The target is a VapC family toxin of a type II toxin-antitoxin system from an uncultured Caulobacter species, or possibly one domain of it: MNYVLDASMALAMLFDDEVTAETEMALDIVAEVGAVVPSLWRLEVANALRSAALRRRYDIGSLDAMLDQLKQLPISVDGETDERAWGPTLDLSRTEGLPVYDAAYLELALRLDATLLSCDRDLVARARARGLGVIAP

The starting design is an 88-residue helical minibinder: MSERIERLRELALRILRGNRTRENYEELKRVLRALAEEFRGDPEVVEEAERAIEAADEAEDSGSRRAVRDLWRYQIRLFIALYRALAR

Structure prediction before any mutation:
Amino acid sequence: MNYVLDASMALAMLFDDEVTAETEMALDIVAEVGAVVPSLWRLEVANALRSAALRRRYDIGSLDAMLDQLKQLPISVDGETDERAWGPTLDLSRTEGLPVYDAAYLELALRLDATLLSCDRDLVARARARGLGVIAP
Amino acid sequence: MSERIERLRELALRILRGNRTRENYEELKRVLRALAEEFRGDPEVVEEAERAIEAADEAEDSGSRRAVRDLWRYQIRLFIALYRALAR
Repeated sequence: MNYVLDASMALAMLFDDEVTAETEMALDIVAEVGAVVPSLWRLEVANALRSAALRRRYDIGSLDAMLDQLKQLPISVDGETDERAWGPTLDLSRTEGLPVYDAAYLELALRLDATLLSCDRDLVARARARGLGVIAP
Repeated sequence: MSERIERLRELALRILRGNRTRENYEELKRVLRALAEEFRGDPEVVEEAERAIEAADEAEDSGSRRAVRDLWRYQIRLFIALYRALAR
């Protein structure tokens, strides 16, 4: 079974004030089985952590610790993200009305027949409509 | 220094991934105590290391997945304290 992890769920796994049954399931799955992410995920996580740290008044140095904690999880980067960007991913973006960055996650999940781990309502809805498994709060 | 932090990360991941043996918990606690001693002049590091030791005891005693996830999140707090201490 393959799992695709987005940035929203990655942040929810890290912060104790975002704990739900579903974010806890996601952490167990990623730690024990692993997950695959599109190559843009690293930039999205870095940006999202920076934004979350500012809202919570963490110092900027705390970002390194949070990123290092995520780096230890068995998360692999999909090698086809760029190759698919101007073809299947863009087609999904048009068809589903999703931003291209979100369509990259949907394209990866469809290609791998993967369960999506996400907190993003629009992405979750599209994945469910296409018959993919979803773990979402 | 980086050797202990890397060992701590390795043990934390083993336990999170299901390798929850008495040996792994004992070694995790040994590393946490060594970090607390090394940084004994930094109250934040000492406090977070002690909380992580307590969380490790709870995870070992209960055997519950919830306690293991709590331990993993406590280690994030310790890493934050360590990175601050090293930046000084």

The site on the target has a hydrophobic part, including Leu14, Leu27, Ala31 and Leu73, the polar residues Gln69 and Gln72, and an acidic border of Asp16, Glu24, Asp28, Glu32, Asp59 and Asp68. The binder approaches it with helix 1 (residues 9, 13, 16 and 17) and helix 4 (residues 65 to 84).

All structures and effects on binding described here are computational predictions, and none has been measured. Each step mutates the running best, initially the starting design, and its mutations are carried forward only where stated.

## Step 1: Binder Arg9 and Arg73

Applied to the running best, p.Arg9Leu/p.Arg73His is predicted to disfavor binding. In helix 1, Leu9 still meets target Gln72 but forfeits the salt bridge to Asp68. In helix 4, His73 lies against target Asp16, as the arginine did, while binder Trp72 loses its contact with target Leu14 and its backbone hydrogen bond to Gln69. Removing positive charge beside acidic residues is a plausible cause.

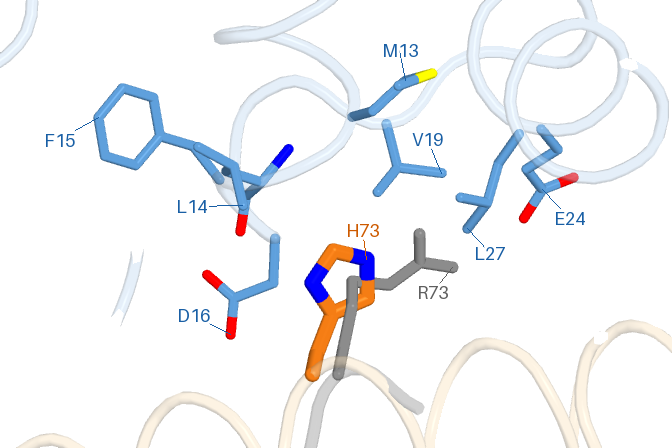
Close-up of p.Arg73His near target Leu14, Asp16 and Glu24, with the old side chain gray, the new one orange and target residues blue. Only one of the repeated predictions is pictured each time, with dashes for its possible hydrogen bonds; the description keeps to bonds found in a majority of the models.

## Step 2: Binder Trp72 and Arg77

With p.Trp72Leu/p.Arg77Tyr, predicted binding suffers severely, and the binder can no longer be placed reliably. Trp72 had spanned target Leu14, Leu27, Gln69 and Leu73, and Arg77 had paired with target Asp16. Leucine is probably too small to cover the hydrophobic surface under the indole ring, although its effect is not isolated.

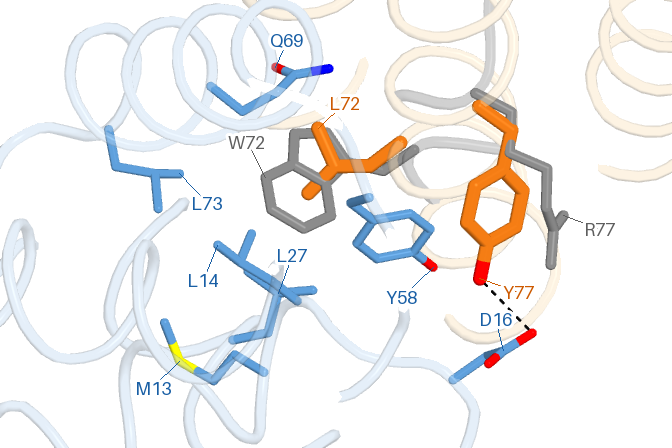
Close-up of p.Trp72Leu/p.Arg77Tyr with target Leu14, Asp16, Leu27, Gln69 and Leu73.

## Step 3: Binder Arg9 and Leu13

The p.Arg9Leu/p.Leu13Tyr variant is expected to bind the target about as well. Leu9 again gives up the salt bridge to target Asp68. Where Leu13 reached only target Gln72, Tyr13 also covers Ala31, Leu73 and Pro74, and hydrogen-bonds to the Ala31 backbone in place of binder Arg17. A gain and a loss may be cancelling.

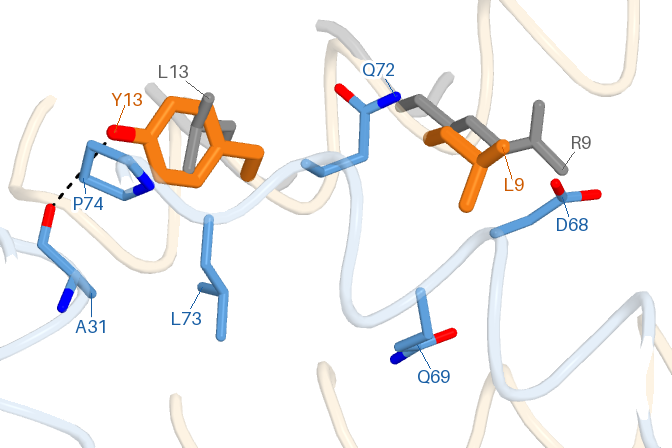
Close-up of p.Arg9Leu/p.Leu13Tyr with target Ala31, Asp68, Gln72, Leu73 and Pro74.

## Step 4: Binder Glu10, Arg17 and Arg69

Applied to the running best, p.Glu10Phe/p.Arg17Leu/p.Arg69Lys disfavors binding in the model. Residue 10 has no lasting contact in either form, and Lys69 preserves the salt bridges to target Glu24 and Asp28, adding a hydrogen bond to the Glu24 backbone. The visible loss is at residue 17, where leucine cannot donate arginine's hydrogen bond to the target Ala31 backbone. That may explain only part of the decline.

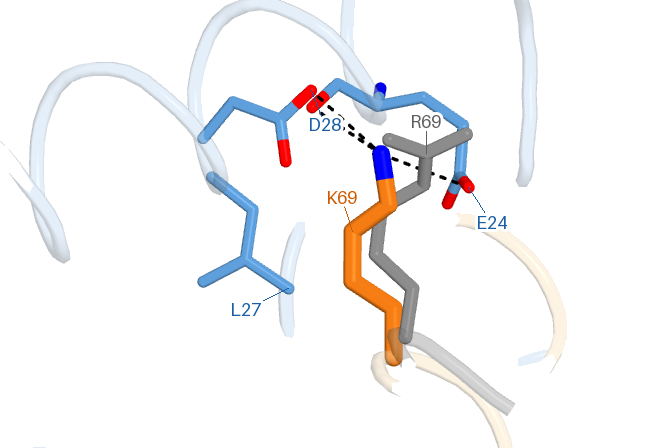
Close-up of p.Arg69Lys with target Glu24, Leu27 and Asp28.

## Step 5: Binder Glu10 and Arg77

With p.Glu10Lys/p.Arg77Ser, computed binding is essentially unaffected. Lys10 stays clear of the target, and the short Ser77 loses the salt bridge to target Asp16. This ion pair therefore appears dispensable, perhaps because water competes well for charges at the edge of an interface.

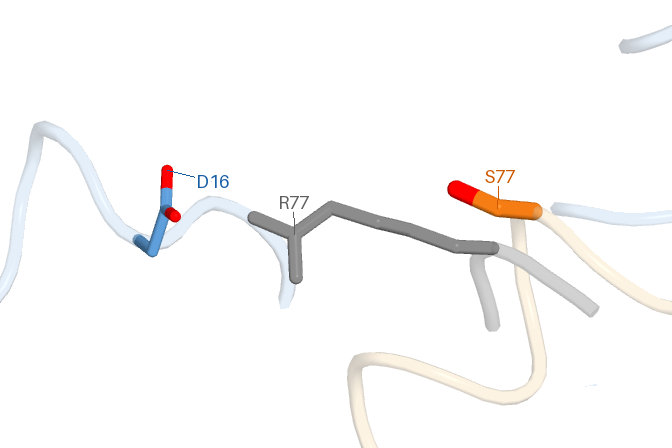
Close-up of p.Arg77Ser with target Asp16.

## Step 6: Binder Leu16 and Phe79

The p.Leu16Phe/p.Phe79Asp variant is predicted to bind the target worse. Phe16 adds target Leu27 to the existing Ala31 contact. Asp79 meets target Ala65 and hydrogen-bonds to Gln69, against which the phenyl ring had rested. Binder Trp72, however, loses hold of target Gln69, and binder Ile76 leaves target Leu14. Either the added bulk or a carboxylate facing an acidic surface could unsettle helix 4.

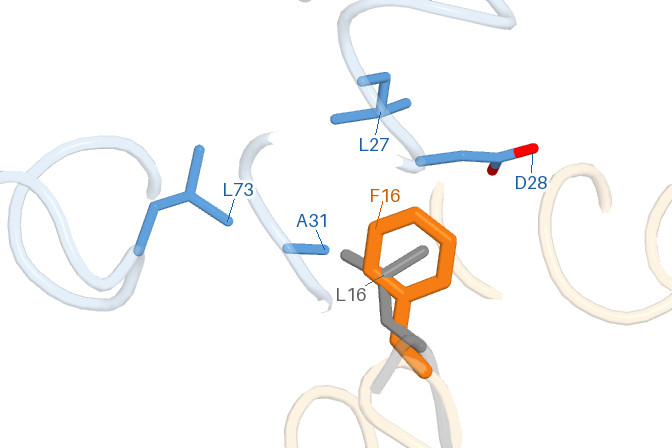
Close-up of p.Leu16Phe with target Leu27, Asp28, Ala31 and Leu73.

## Step 7: Binder Met1 and Leu13

Applied to the running best, p.Met1Pro/p.Leu13Tyr is predicted to favor binding, and both mutations are carried forward. Tyr13 extends the contact from target Gln72 to Leu73 and Pro74, although binder Arg17 loses its hydrogen bond to target Ala31. Residue 1 remains outside the interface, so the broad aromatic ring is the likelier contributor. Unlike in step 3, binder Arg9 is retained.

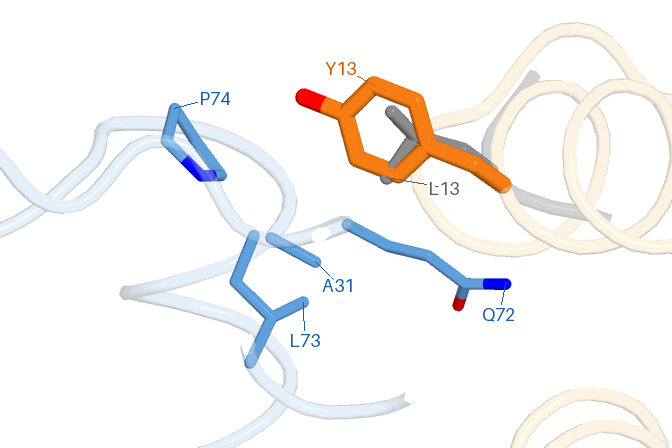
Close-up of p.Leu13Tyr with target Ala31, Gln72, Leu73 and Pro74.

## Step 8: Binder Arg17, Arg69 and Arg84

With p.Arg17Leu/p.Arg69Leu/p.Arg84Lys, modelled binding suffers. Residue 17 only grazes the target before and after. Leu69 stays against target Leu27 and Asp28 but cannot form the salt bridges to Glu24 and Asp28, and Lys84 lets the bridge to target Asp59 lapse. A new pairing of binder Arg66 with target Glu24 apparently fails to compensate.

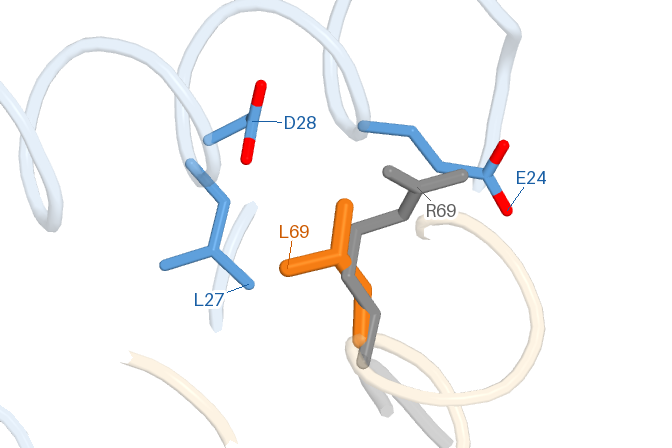
Close-up of p.Arg69Leu with target Glu24, Leu27 and Asp28.

## Step 9: Binder Ile76, Arg77 and Phe79

The p.Ile76Val/p.Arg77Tyr/p.Phe79Trp variant is expected to bind the target better and becomes the running best. Val76 keeps target Gln69 but releases Leu14. Arg77 had by now no lasting contact, whereas Tyr77 lies along target Phe15 and Asp16 and hydrogen-bonds to both the backbone and side chain of Asp16. Trp79 settles on target Ala65, which phenylalanine had only brushed.

Elsewhere, binder Arg51 pairs with target Asp16, while the salt bridges of binder Arg9 and Arg73 lapse. The larger rings plausibly improve coverage, though credit cannot be divided. That tyrosine is accommodated here points to the loss of Trp72 as the problem in step 2.

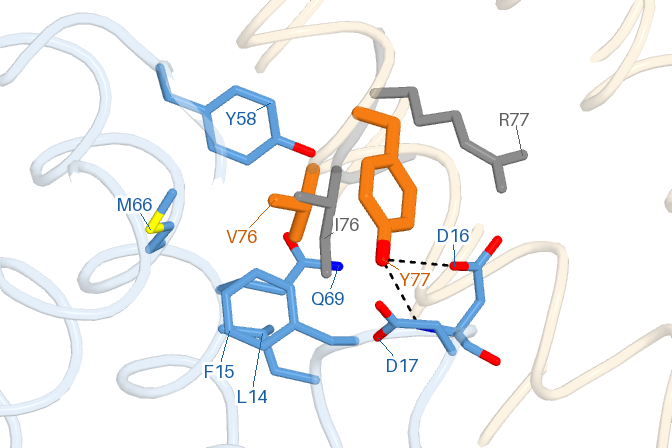
Close-up of p.Ile76Val/p.Arg77Tyr with target Leu14, Phe15, Asp16 and Gln69.

## Step 10: Binder Leu16 and Ile80

Applied to the running best, p.Leu16Tyr/p.Ile80Val is computed to disfavor binding. Tyr16 trades leucine's nonpolar contact with target Leu27 for hydrogen bonds to its backbone and to Asp28. The shorter Val80 keeps target Ser62 but loses Tyr58, and the bridge from binder Arg51 to target Asp16 disappears. The new polar bonds seem not to repay the lost packing.

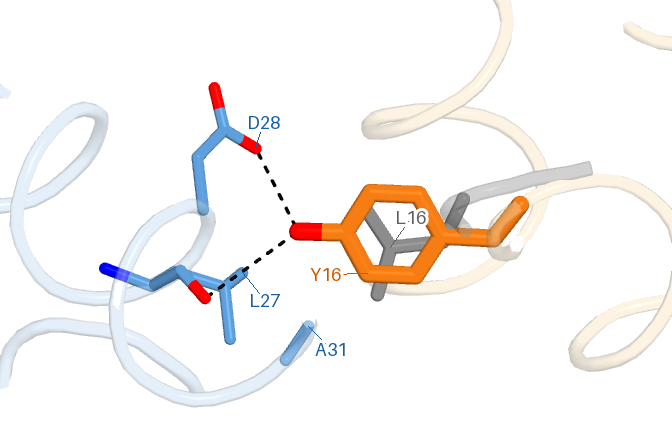
Close-up of p.Leu16Tyr with target Leu27, Asp28 and Ala31.

## Step 11: Binder Arg9, Lys29 and Val31

With p.Arg9Leu/p.Lys29Arg/p.Val31Leu, predicted binding suffers. Arg9 had hydrogen-bonded to target Gln69 and the Asp68 backbone, and leucine retains only a backbone bond with Gln72. Residues 29 and 31, in helix 2, remain away from the target. The missing guanidinium group is thus the likeliest cause, consistent with steps 1 and 3.

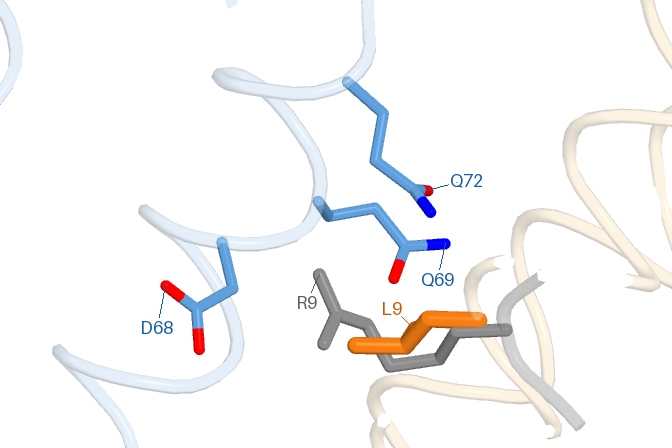
Close-up of p.Arg9Leu with target Asp68, Gln69 and Gln72.

## Step 12: Binder Arg73, Val76 and Tyr83

The p.Arg73Leu/p.Val76Gln/p.Tyr83Gln variant is predicted to bind the target far worse, and its position becomes uncertain. Arg73 had hydrogen-bonded to the target Met13 backbone while lying along Leu14 and Asp16. Val76 had rested on target Gln69, and Tyr83 on Asp59 and Gly61. Helix 4 loses a hydrogen-bond donor and two packing groups together, and any of these could matter.

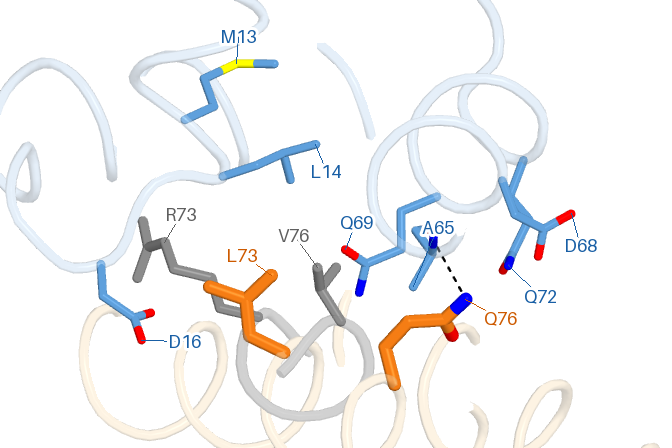
Close-up of p.Arg73Leu/p.Val76Gln with target Met13, Leu14, Asp16 and Gln69.

## Step 13: Binder Arg73 and Val76

Applied to the running best, p.Arg73His/p.Val76Gly strongly disfavors predicted binding, leaving no dependable model of the complex. Histidine is shorter than arginine and mostly uncharged, so it may not reach the target Met13 backbone. Glycine removes the side chain that met target Gln69 and also tends to destabilize helices.

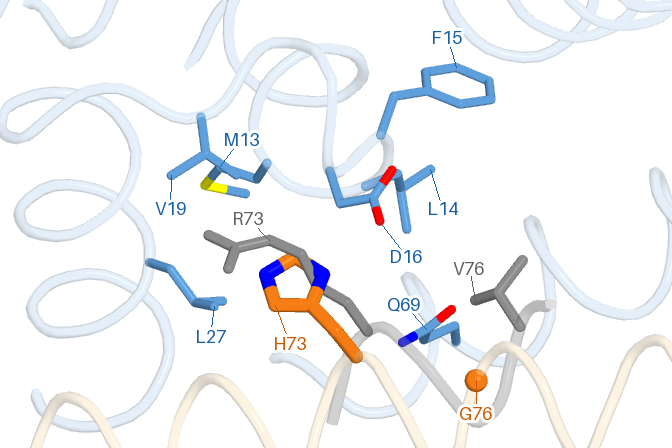
Close-up of p.Arg73His/p.Val76Gly with target Met13, Leu14, Asp16 and Gln69.

## Step 14: Binder Asp61 and Arg73

With p.Asp61Arg/p.Arg73His, computed binding deteriorates sharply, and the binder's placement is again doubtful. Asp61, in helix 3, had no lasting target contact. Suspicion therefore falls on the loss of Arg73's contacts with target Met13, Leu14 and Asp16, although the charge reversal could disturb the binder itself.

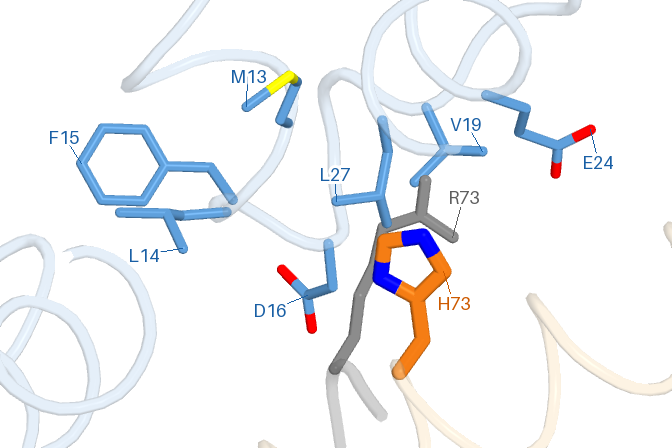
Close-up of p.Arg73His with target Met13, Leu14, Phe15 and Asp16.

## Step 15: Binder Glu10, Arg69 and Arg73

The p.Glu10Gln/p.Arg69Glu/p.Arg73Pro variant is expected to bind the target far worse, with no trustworthy arrangement of the two chains. Glu10 had merely skimmed target Gln72. Glu69 would set a negative charge against target Glu24 and Asp28, formerly its salt-bridge partners. Pro73 removes arginine's contacts and probably distorts helix 4.

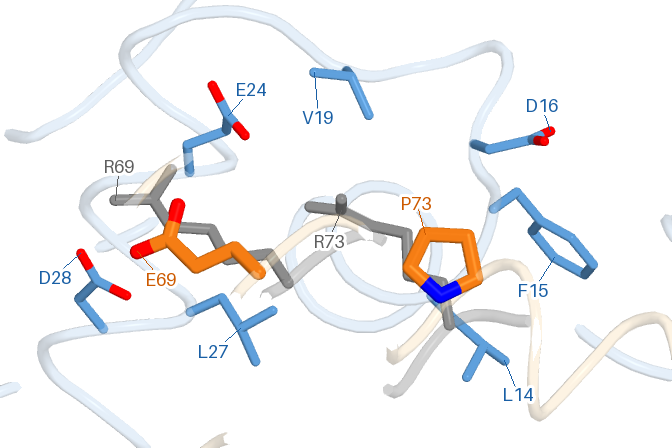
Close-up of p.Arg69Glu/p.Arg73Pro, laid onto the earlier design's pose, with target Leu14, Asp16, Glu24 and Asp28.

## Step 16: Binder Arg17, Arg65 and Arg84

Applied to the running best, p.Arg17Asn/p.Arg65Tyr/p.Arg84Lys greatly disfavors modelled binding, and the docking is unreliable. Arg17 had hydrogen-bonded to the target Ala31 backbone, Arg65 had bridged target Asp28 and Glu32, and Arg84 had leaned on target Tyr58. Neutral tyrosine cannot replace those salt bridges, a likely but unproven cause.

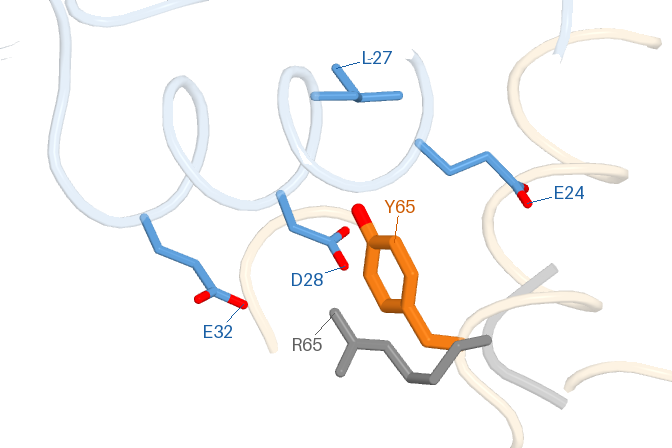
Close-up of p.Arg65Tyr, laid onto the earlier design's pose, with target Asp28 and Glu32.

## Step 17: Binder Glu10 and Arg73

With p.Glu10Gln/p.Arg73His, predicted binding suffers heavily, and no convincing complex emerges. The mutation at residue 10 is conservative and peripheral. As in steps 13 and 14, the simplest inference is that histidine cannot reproduce arginine's reach across target Leu14 and Asp16 to the Met13 backbone.

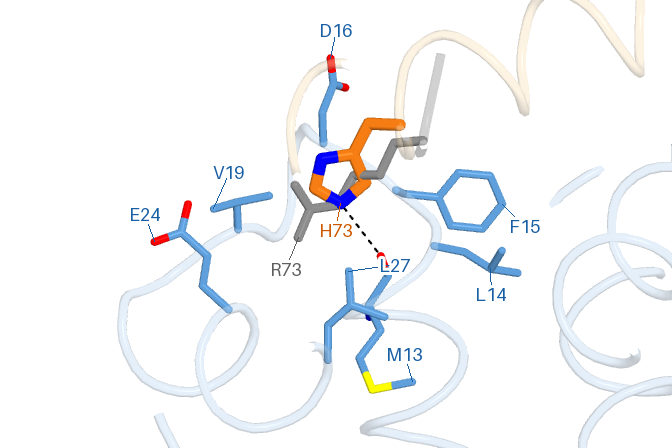
Close-up of p.Arg73His with target Met13, Leu14, Asp16 and Val19.

## Step 18: Binder Leu16 and Tyr83

The p.Leu16Gln/p.Tyr83Val variant is predicted to bind the target far worse. Polar Gln16 abandons target Leu27 and Ala31 for Gln72, while the smaller Val83 keeps target Gly61 but loses Asp59. Binder Arg9 exchanges its hydrogen bonds for a salt bridge to target Asp68, and binder Arg17 meets target Pro74. Together these changes suggest that helix 1 slips without its hydrophobic contact.

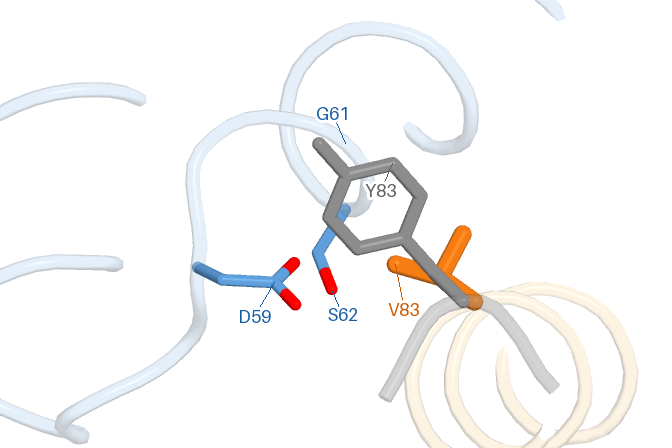
Close-up of p.Tyr83Val with target Asp59, Gly61 and Ser62.

## Step 19: Binder Glu10 and Gln75

Applied to the running best, p.Glu10Gln/p.Gln75Ser is predicted to favor binding, and both mutations are kept. Residue 10 still only skims target Gln72. Ser75 hydrogen-bonds to target Gln69, which the longer glutamine scarcely reached. Binder Arg73 regains a salt bridge to target Glu24, and binder Tyr77 gains a bond to the target Leu14 backbone while releasing Phe15 and its bond to the Asp16 side chain.

The compact hydroxyl may let helix 4 seat better, though its effect is not isolated. The tolerance of Gln10 here further implicates His73 in step 17.

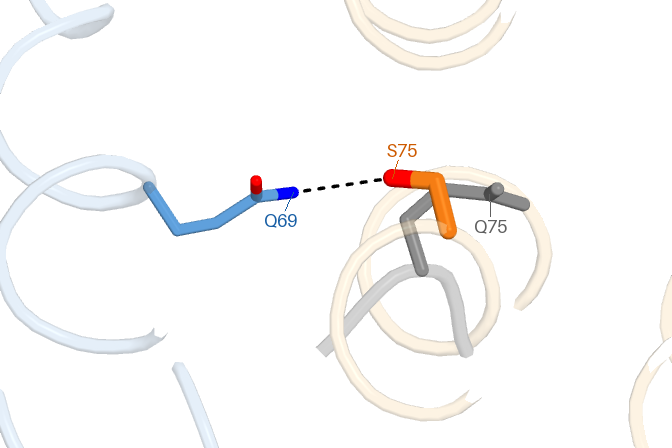
Close-up of p.Gln75Ser with target Gln69.

## What the target asks of a binder

The best design overall is that of step 19, p.Met1Pro/p.Glu10Gln/p.Leu13Tyr/p.Gln75Ser/p.Ile76Val/p.Arg77Tyr/p.Phe79Trp. Its interface is modelled with confidence, and it is predicted to bind far better than the starting design.

Its sequence is: PSERIERLRQLAYRILRGNRTRENYEELKRVLRALAEEFRGDPEVVEEAERAIEAADEAEDSGSRRAVRDLWRYSVYLWIALYRALAR

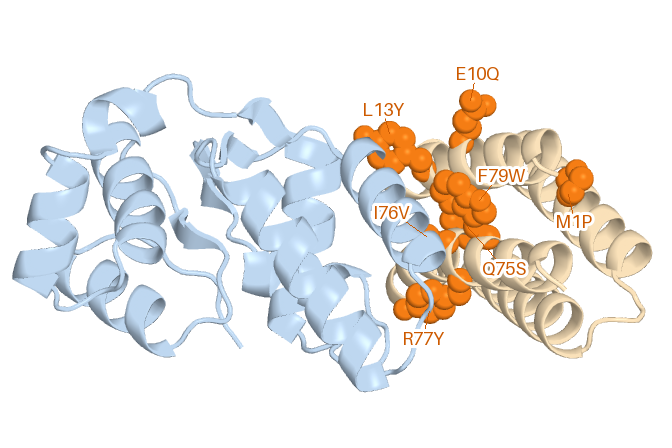
The whole final complex, with the target pale blue, the binder pale orange and side chains that differ from the start as orange spheres.

The predictions favor a hydrophobic center bordered by arginines. Binder Trp72 covers target Leu14, Leu27 and Leu73, and Leu16 supplies a compact aliphatic group against target Leu27 and Ala31. Binder Arg65 and Arg69 complement target Glu24, Asp28 and Glu32, while Arg9 and Arg73 offer long hydrogen-bond donors that reach the target backbone. The case for Arg73 is the most consistent, since every variant lacking it has weaker predicted binding.

Around this center, the favored designs carry aromatic rings at binder positions 13, 77, 79 and 83, facing target Leu73, Asp16, Ala65 and Gly61 respectively. They also have a small hydroxyl at 75 for target Gln69 and branched aliphatic side chains at 76 and 80. Because mutations always come in combination, these individual preferences remain inferences.

The predictions argue against shrinking binder Trp72 or Tyr83, placing aromatic or polar residues at 16, putting glycine or proline in the middle of helix 4, and turning carboxylates toward this acidic surface. They likewise disfavor replacing the arginines at 9, 65, 69 and 73.